The target is a Bet v I/major latex protein domain-containing protein from a flowering plant of the Pentapetalae, and the sequence used may be a single domain of it. The site comprises a strand near its N terminus, a helix toward its C terminus and the loop leading into that helix.

Target sequence: MIMGALTFTEELIIPVAAGKLFKAVSFDSNNLFPKLIPEIYRRIEIIEGDGGPGSIKKAEFSNRTNMAGNQVKCIKNRIDELDAENFSYKYSLIEGDGVMDKIEKITYEVKFETTPDGGSKNKMTSTYYTKGDFALTEQEIKEGKEKALGMYKVVEGYLLQNPDAYA

Starting 88-residue minibinder: RYRRRFTVEADPAISAETISKVIMAAARTNDALREAFKKGRKVKFRMRYTEGGKEKEEIVISKDLKDLEPKIKEDTKNARFEIEFELN

Computed backbone of the complex, before any changes:
């Protein structure tokens, strides 16, 4: 087995408190994402565990395509770490329709740091662990990174309009 | 401020050509970068890599990713390669 690792790191300044973002994205995503973005997330549920490390979340999609362009019905993520003290959330993609043919796994790390003005700096890191020598298409790379960024923008807007949420 | 960094670490059997294609694909699909190029903006790219055990850095200012591709292909022969850019 030949494995490679491709790591992407992205940082954004967001005018929302780090604790609120962390709670919205890590603890309450099951409820929040289908509510805010029903055209993408049909349902998210914890199918194993209590929501802490070792738990498995299953996300069912309304409209998503895989790396080959075929419809993706669902994925499963394992929660690897939930650090409420440091606002850090780590998880791994472990199952997905047609995703695992080229990819051993994808790991994600999201960390929120409080900025002096009361907002947050969001650091998002993803690492693709590959099976042998392959070439990811532009569509495959775009799906995970740019859709996640779009999701954060929607969550930001919601939290700005609902200042008491996750207080 | 928007910042993206690409780090590639790979088994020696993965070709530099494949690594280069992946890095270029990631850069081409960045929506913020694409919009900057559509507006005719020049973007500063900072490329970091290791050559012969030494850390190296190159800066390229361009409005077209094609200016980067030859350097990426040359530099990915090393074990580690990073591209960083920042947009307002």
């Amino acid at each position: 087995m030949i494995m490679g690792a491709l790591t992407f790191t992205e940082e954004l300044i967001i005018p929302v408190a780090a604790g609120k973002l962390f709670k919205a994205v890590s603890f309450d995503s099951n409820n929040l994402f289908p509510k805010l973005i029903p055209e993408i997330y049909r349902r998210i549920e914890i199918i194993e565990g209590d929501g802490g490390p070792g738990s498995i979340k299953k996300a069912e999609f309304s409209n998503r395509t895989n790396m080959a362009g075929n419809q993706v019905k669902c994925i499963k993520n394992r929660i690897d770490e939930l650090d409420a003290e440091n606002f850090s959330y780590k998880y791994s993609l472990i199952e997905g329709d047609g995703v695992m043919d080229k990819i051993e796994k994808i790991t994600y790390e999201v960390k929120f740091e409080t900025t002096p003005d009361g907002g947050s700096k969001n650091k998002m890191t993803s690492t693709y662990y590959t099976k042998g020598d392959f070439a990811l298409t532009e569509q495959e790379i775009k799906e995970g990174k740019e859709k996640a960024l779009g999701m954060y923008k929607v969550v930001e807007g919601y939290l700005l309009q609902n200042p008491d949420a996750y207080a | 401020r928007y910042r993206r960094r690409f780090t590639v670490e790979a088994d020696p059997a993965i070709s530099a050509e494949t690594i280069s294609k992946v890095i270029m694909a990631a850069a081409r699909t960045n929506d913020a970068l694409r919009e900057a190029f559509k507006k005719g903006r020049k973007v500063k790219f900072r490329m970091r890599y290791t050559e012969g055990g030494k850390e190296k850095e190159e800066i390229v200012i361009s409005k077209d990713l094609k200016d980067l591709e030859p350097k990426i292909k040359e530099d990915t022969k090393n074990a580690r390669f990073e591209i960083e850019f920042e947009l307002n």

All structures and changes in binding described here are computed, not measured. Initially, the binder's first strand pairs with the target strand from Ala5 to Glu11, while its first helix lies against target Leu6, Phe8, Phe134, Glu138 and Lys142. Each mutant is made from, and compared with, the best design so far, termed the working design. Substitutions always refer to the binder.

Ser15 to Met, Arg28 to Gly and Asp31 to Gly together probably leave the binder binding less tightly. Loop residue Ser15 only grazes target Asp133, helical Arg28 forms a salt bridge with target Glu138, and Asp31 lies near the like-charged target Glu146. The mutant cannot be placed reliably. Glycines may destabilize the helices, but no substitution can be singled out.

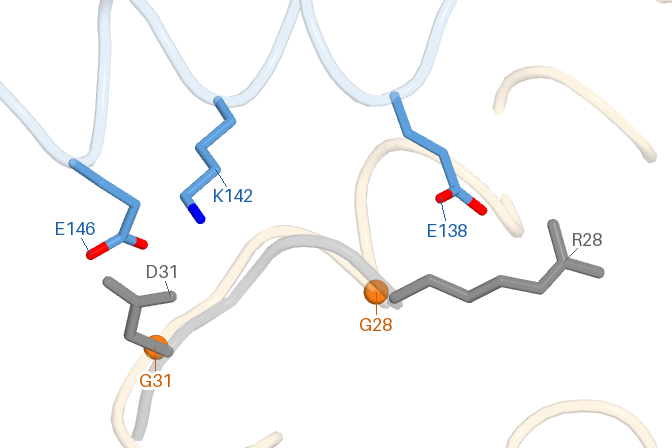
Arg28 to Gly and Asp31 to Gly, overlaid on the earlier pose by target Glu138, Lys142 and Glu146, with old side chains gray, new ones orange and target residues blue. These views use one predicted model apiece and draw its polar contacts as dashes; the description keeps to bonds found in a majority of the models.

With Arg3 to Pro applied, binding is presumably enhanced. Arg3, just before the first strand, makes backbone hydrogen bonds and a salt bridge with target Glu11, which proline hardly reaches. The pose shifts: binder Thr7 now pairs with target Thr9, binder Glu9 pairs with target Thr7, and binder Phe6 gains contact with target Glu10. Lacking a backbone NH, proline may discourage the old pairing in favor of this register, two residues along. This mutant becomes the working design.

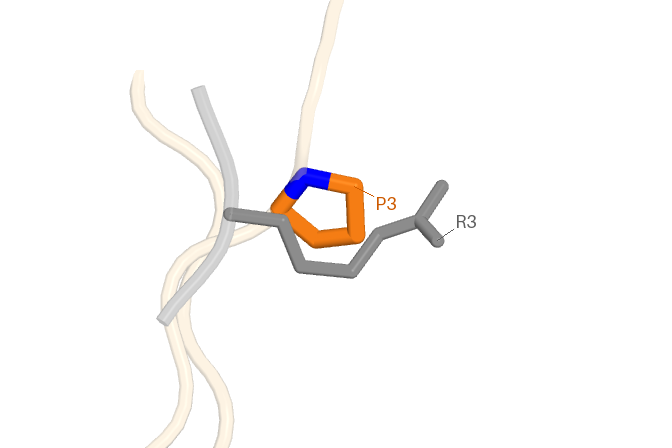
Arg3 to Pro, with the old binder superposed on the new pose and no target residue near enough to draw.

When introduced into this binder, Phe6 to Leu is predicted to impair binding severely. The strand's phenylalanine rests on target Phe8 and Glu10, whereas leucine merely brushes target Thr9, and contacts along the binder's first helix rearrange. The smaller side chain may cover this surface less well than an aromatic ring.

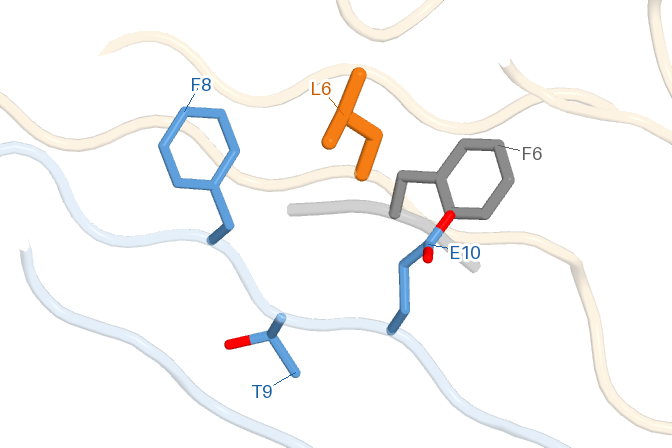
Phe6 to Leu beside target Phe8, Thr9 and Glu10.

Calculations indicate that Tyr2 to His, Phe6 to Tyr and Lys21 to Pro together strongly disfavor complex formation. Before substitution, Tyr2 contacts target Ile13 and Thr115, Phe6 contacts target Phe8 and Glu10, and Lys21 hydrogen bonds to the backbone of target Leu136. No dependable pose emerges afterward. Proline within the first helix is a plausible cause, though its effect is not isolated.

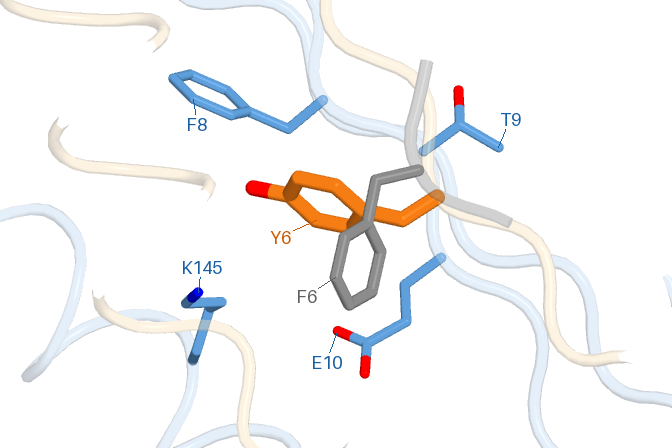
Phe6 to Tyr with target Phe8, Thr9, Glu10 and Lys145.

Arg5 to Lys probably loosens binding. Both side chains are positive, and in these models either strand residue makes only glancing contact with target Thr9, Glu10 and Glu11, so local contacts do not explain the result. The effect may be indirect, since binder Phe6 loses its packing and binder Val8 leaves target Leu6.

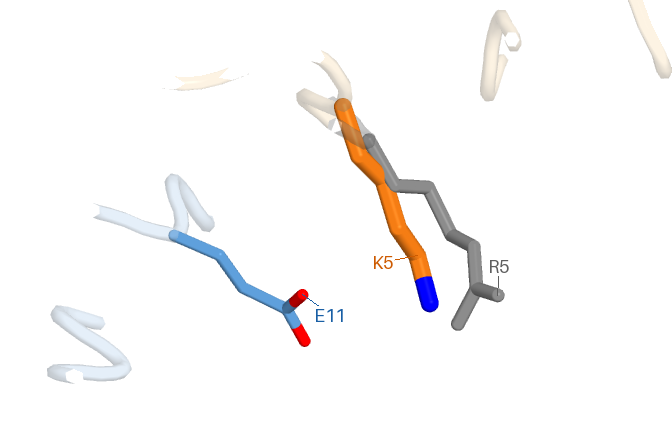
Arg5 to Lys near target Glu11.

With Asp11 to Thr applied, binding is presumably strengthened. Both residues, in the loop after the strand, pair with target Ala5 through the backbone, make a further hydrogen bond to its main chain and pack against it. Some packing on target Leu6 and Glu138 is lost elsewhere, so contacts alone do not account for the gain. A neutral hydroxyl may be easier to shield from water than a carboxylate. Thr11 joins Pro3 in the working design.

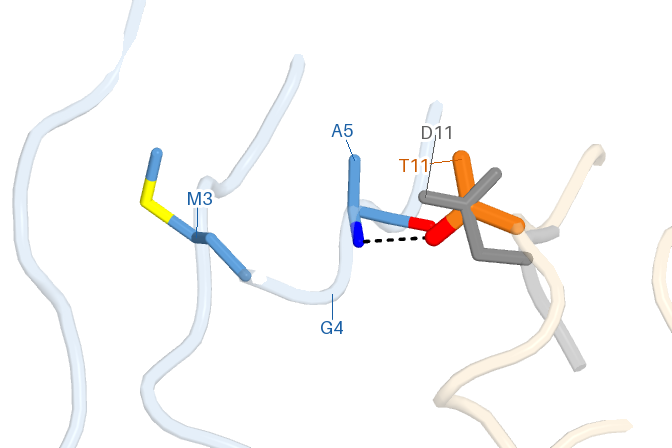
Asp11 to Thr alongside target Met3, Gly4 and Ala5.

Introducing Ala10 to Leu is expected to impair binding greatly. Alanine, at the strand's end, lightly touches target Ala5 and Leu6, while leucine holds no consistent contact. Binder Thr11 also loses its backbone pairing with target Ala5, and binder Arg28 its salt bridge with target Glu138. The extra bulk may push this end of the strand away.

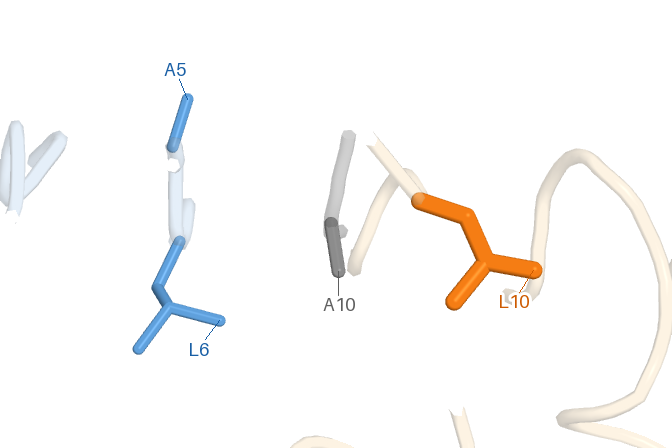
Ala10 to Leu next to target Ala5 and Leu6.

Calculations indicate that Thr7 to Asp disfavors complex formation. Backbone pairing with target Thr9 survives, but threonine's additional hydrogen bond to that residue gives way to simple packing, and binder Arg5 loses its salt bridge with target Glu11. Aspartate is a poor strand former and may also be unwelcome near the target's glutamates.

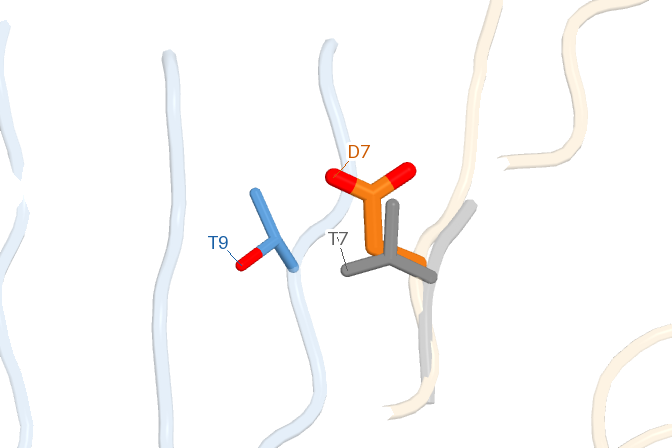
Thr7 to Asp opposite target Thr9.

Thr11 to Lys, Thr18 to Ile and Ala25 to Arg together probably leave binding much weaker. Lys11 keeps the backbone pairing with target Ala5 but not the extra hydrogen bond. In the first helix, Ile18 packs against target Asp133 where threonine hydrogen bonded to it. Arg25 retains alanine's contact with target Glu138 and reaches target Thr137 and the Leu136 backbone. These additions apparently fail to compensate, although individual effects cannot be separated.

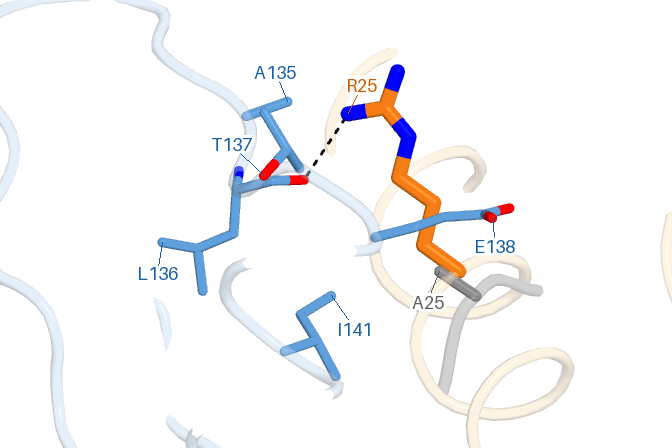
Ala25 to Arg among target Ala135, Leu136, Thr137, Glu138 and Ile141.

With Ala26 to Ser, Asn30 to Gln and Asp31 to Tyr applied, binding is presumably sharply reduced. The backbone of helical Ala26 hydrogen bonds to target Lys145, loop residue Asn30 skims target Glu10 and Lys145, and Asp31 just reaches target Leu149. All three replacements are larger and might crowd the target helix, but the pose is too uncertain to tell.

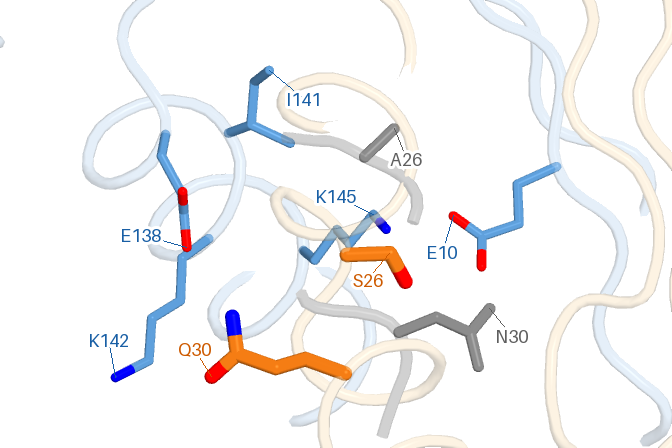
Ala26 to Ser and Asn30 to Gln, overlaid on the earlier pose near target Glu10, Glu138, Ile141, Lys142 and Lys145.

When introduced into this binder, Arg28 to Ser has essentially no predicted effect on binding. The packing and salt bridge with target Glu138 disappear, and serine only grazes target Lys142. Meanwhile, binder Val8 and Ala10 regain target Leu6, and binder Ala13 meets target Gly132. The ion pair thus seems dispensable, perhaps offset by this packing. The working design keeps Arg28.

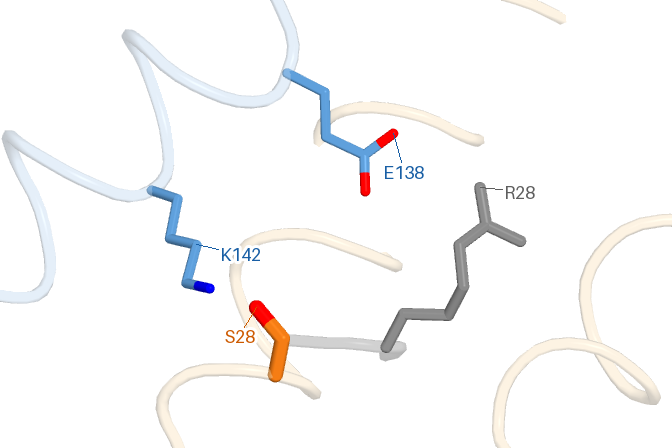
Arg28 to Ser facing target Glu138 and Lys142.

Calculations indicate that Thr18 to Leu strongly disfavors complex formation. Threonine hydrogen bonds to target Asp133 and sits against Ala135, whereas leucine contacts target Phe134. Binder Ser15 loses its hydrogen bonds to Asp133 as well. This suggests that a small hydroxyl-bearing residue helps hold the target loop, consistent with the earlier Ile18 mutant.

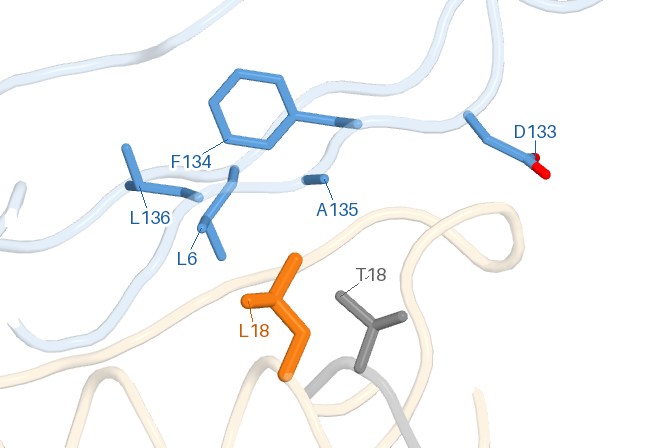
Thr18 to Leu by target Leu6, Asp133, Phe134, Ala135 and Leu136.

Arg5 to Asp, Val8 to Arg and Val22 to Ile together probably leave the binder binding far less tightly. In the working design, Arg5 forms a salt bridge with target Glu11, and strand Val8 and helical Val22 both pack against target Phe8. The mutant has no credible pose. Placing an acid beside Glu11, a charge against Phe8 or more bulk at position 22 could each contribute.

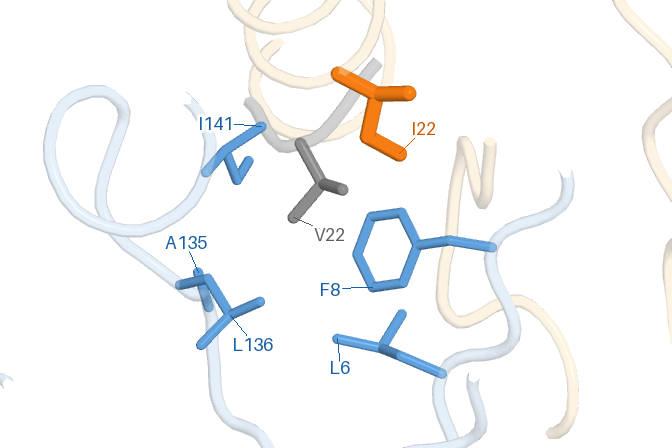
Val22 to Ile, overlaid on the earlier pose with target Leu6, Phe8, Ala135, Leu136 and Ile141.

With Thr7 to Asn, Thr18 to Ile and Thr29 to Trp applied, binding is presumably much reduced. The threonines hydrogen bond to target Thr9, Asp133 and Lys145, respectively, and Thr29 also packs against target Glu138 and Lys142. The new complex cannot be modelled with confidence. Tryptophan may be too large here, but positions 7 and 18 have already proved sensitive in the calculations.

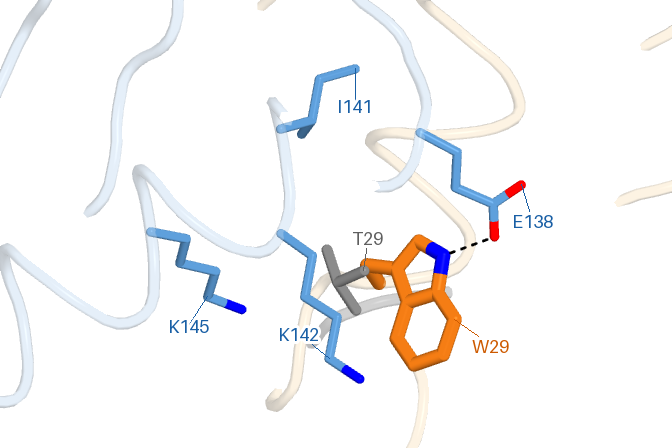
Thr29 to Trp against target Glu138, Ile141, Lys142 and Lys145.

Introducing Phe6 to Lys is predicted to impair binding severely. Phe6 only brushes target Thr9 in the current model, yet with lysine no reliable pose is found. Its direct contacts do not explain such sensitivity. The ring may support the binder's own packing, or a positive charge may be poorly placed near target Lys145.

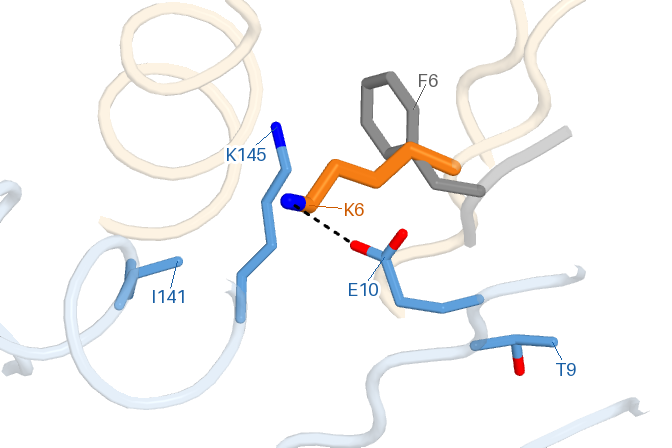
Phe6 to Lys near target Thr9, Glu10, Ile141 and Lys145.

Calculations indicate that Tyr2 to Met, Thr29 to Val and Asn30 to Asp together favor complex formation. Met2 preserves the contact with target Ile13. Val29 still lies against target Glu138 and Lys142 and replaces threonine's hydrogen bond to target Lys145 with packing. Asp30 forms a salt bridge with Lys145, which asparagine scarcely touched, although it approaches the like-charged target Glu10. Binder Arg4 gains a salt bridge with Glu10 while nearing Lys145. This alternation of charges may help, but the credit cannot be divided. All three substitutions enter the working design.

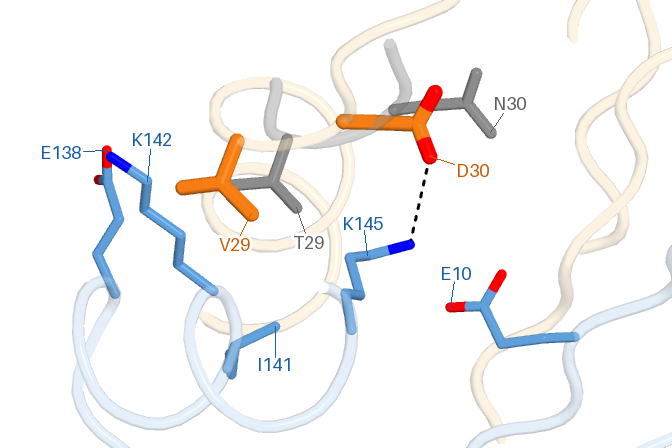
Thr29 to Val and Asn30 to Asp with target Glu10, Glu138, Ile141, Lys142 and Lys145.

Phe6 to Leu, Val8 to Ile and Leu33 to Arg together probably weaken binding. Leu6 and Ile8 keep their predecessors' contacts with target Glu10 and Phe8, respectively, and position 33, in the second helix, has no lasting target contact either way. However, binder Arg5 loses its backbone pairing and salt bridge with target Glu11, suggesting that this end of the strand loosens. The responsible substitution is unresolved.

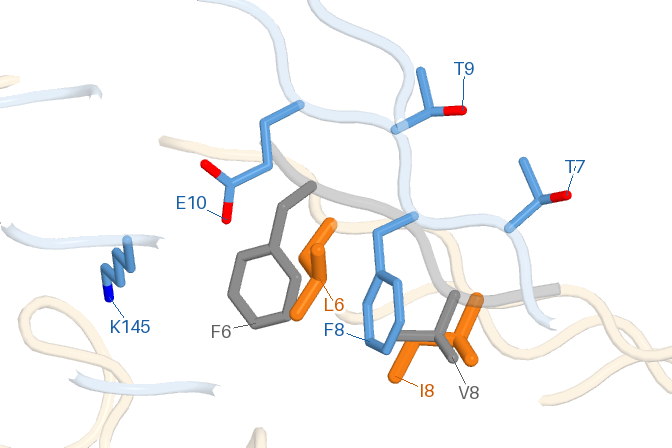
Phe6 to Leu and Val8 to Ile along target Thr7, Phe8, Thr9, Glu10 and Lys145.

With Thr11 to Glu applied, binding is presumably greatly reduced. Glutamate retains the backbone pairing and packing with target Ala5 but, like lysine, lacks the additional hydrogen bond to its main chain. Since aspartate and threonine both make that bond, a short polar side chain appears to suit this position.

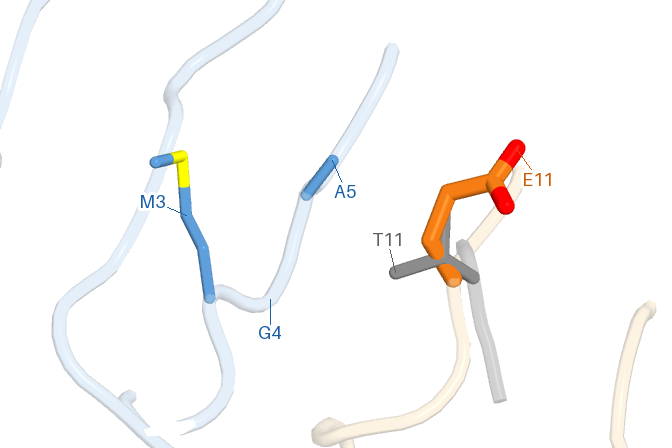
Thr11 to Glu beside target Met3, Gly4 and Ala5.

The best design overall carries Met2, Pro3, Thr11, Val29 and Asp30. It has a confidently modelled interface and is predicted to bind far better than the starting design.

Final sequence: RMPRRFTVEATPAISAETISKVIMAAARVDDALREAFKKGRKVKFRMRYTEGGKEKEEIVISKDLKDLEPKIKEDTKNARFEIEFELN

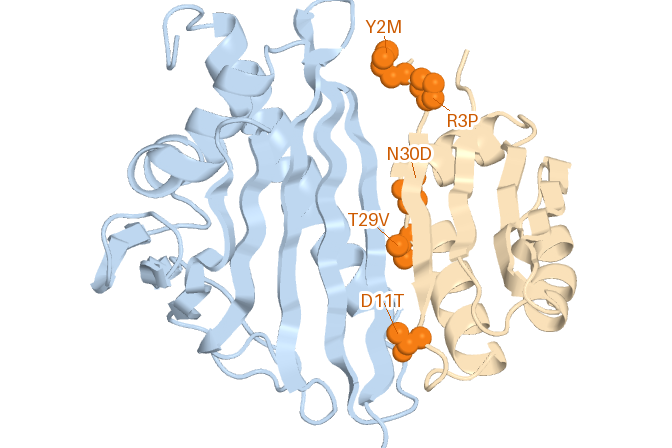
The whole final complex, with the target pale blue, the binder pale orange and side chains that differ from the start shown as orange spheres.

The predictions favor a binder strand whose positions 5, 7, 9 and 11 pair with target Glu11, Thr9, Thr7 and Ala5, the register adopted with Pro3. Along it, they prefer arginine at 5, phenylalanine at 6, threonine at 7 and 11, and a small residue at 10. Compact hydrophobic residues at binder positions 8 and 22 cover target Phe8, while binder Ser15 and Thr18 hydrogen bond to target Asp133. Binder Val29 and Asp30 meeting target Lys145, with Arg4 opposite target Glu10, also appear suitable, although Val29 and Asp30 are supported only jointly with Met2. The salt bridge from binder Arg28 seems optional. The predictions argue against replacing Phe6, enlarging position 10, and placing aspartate at 7, a long charged side chain at 11 or a bulky hydrophobic one at 18.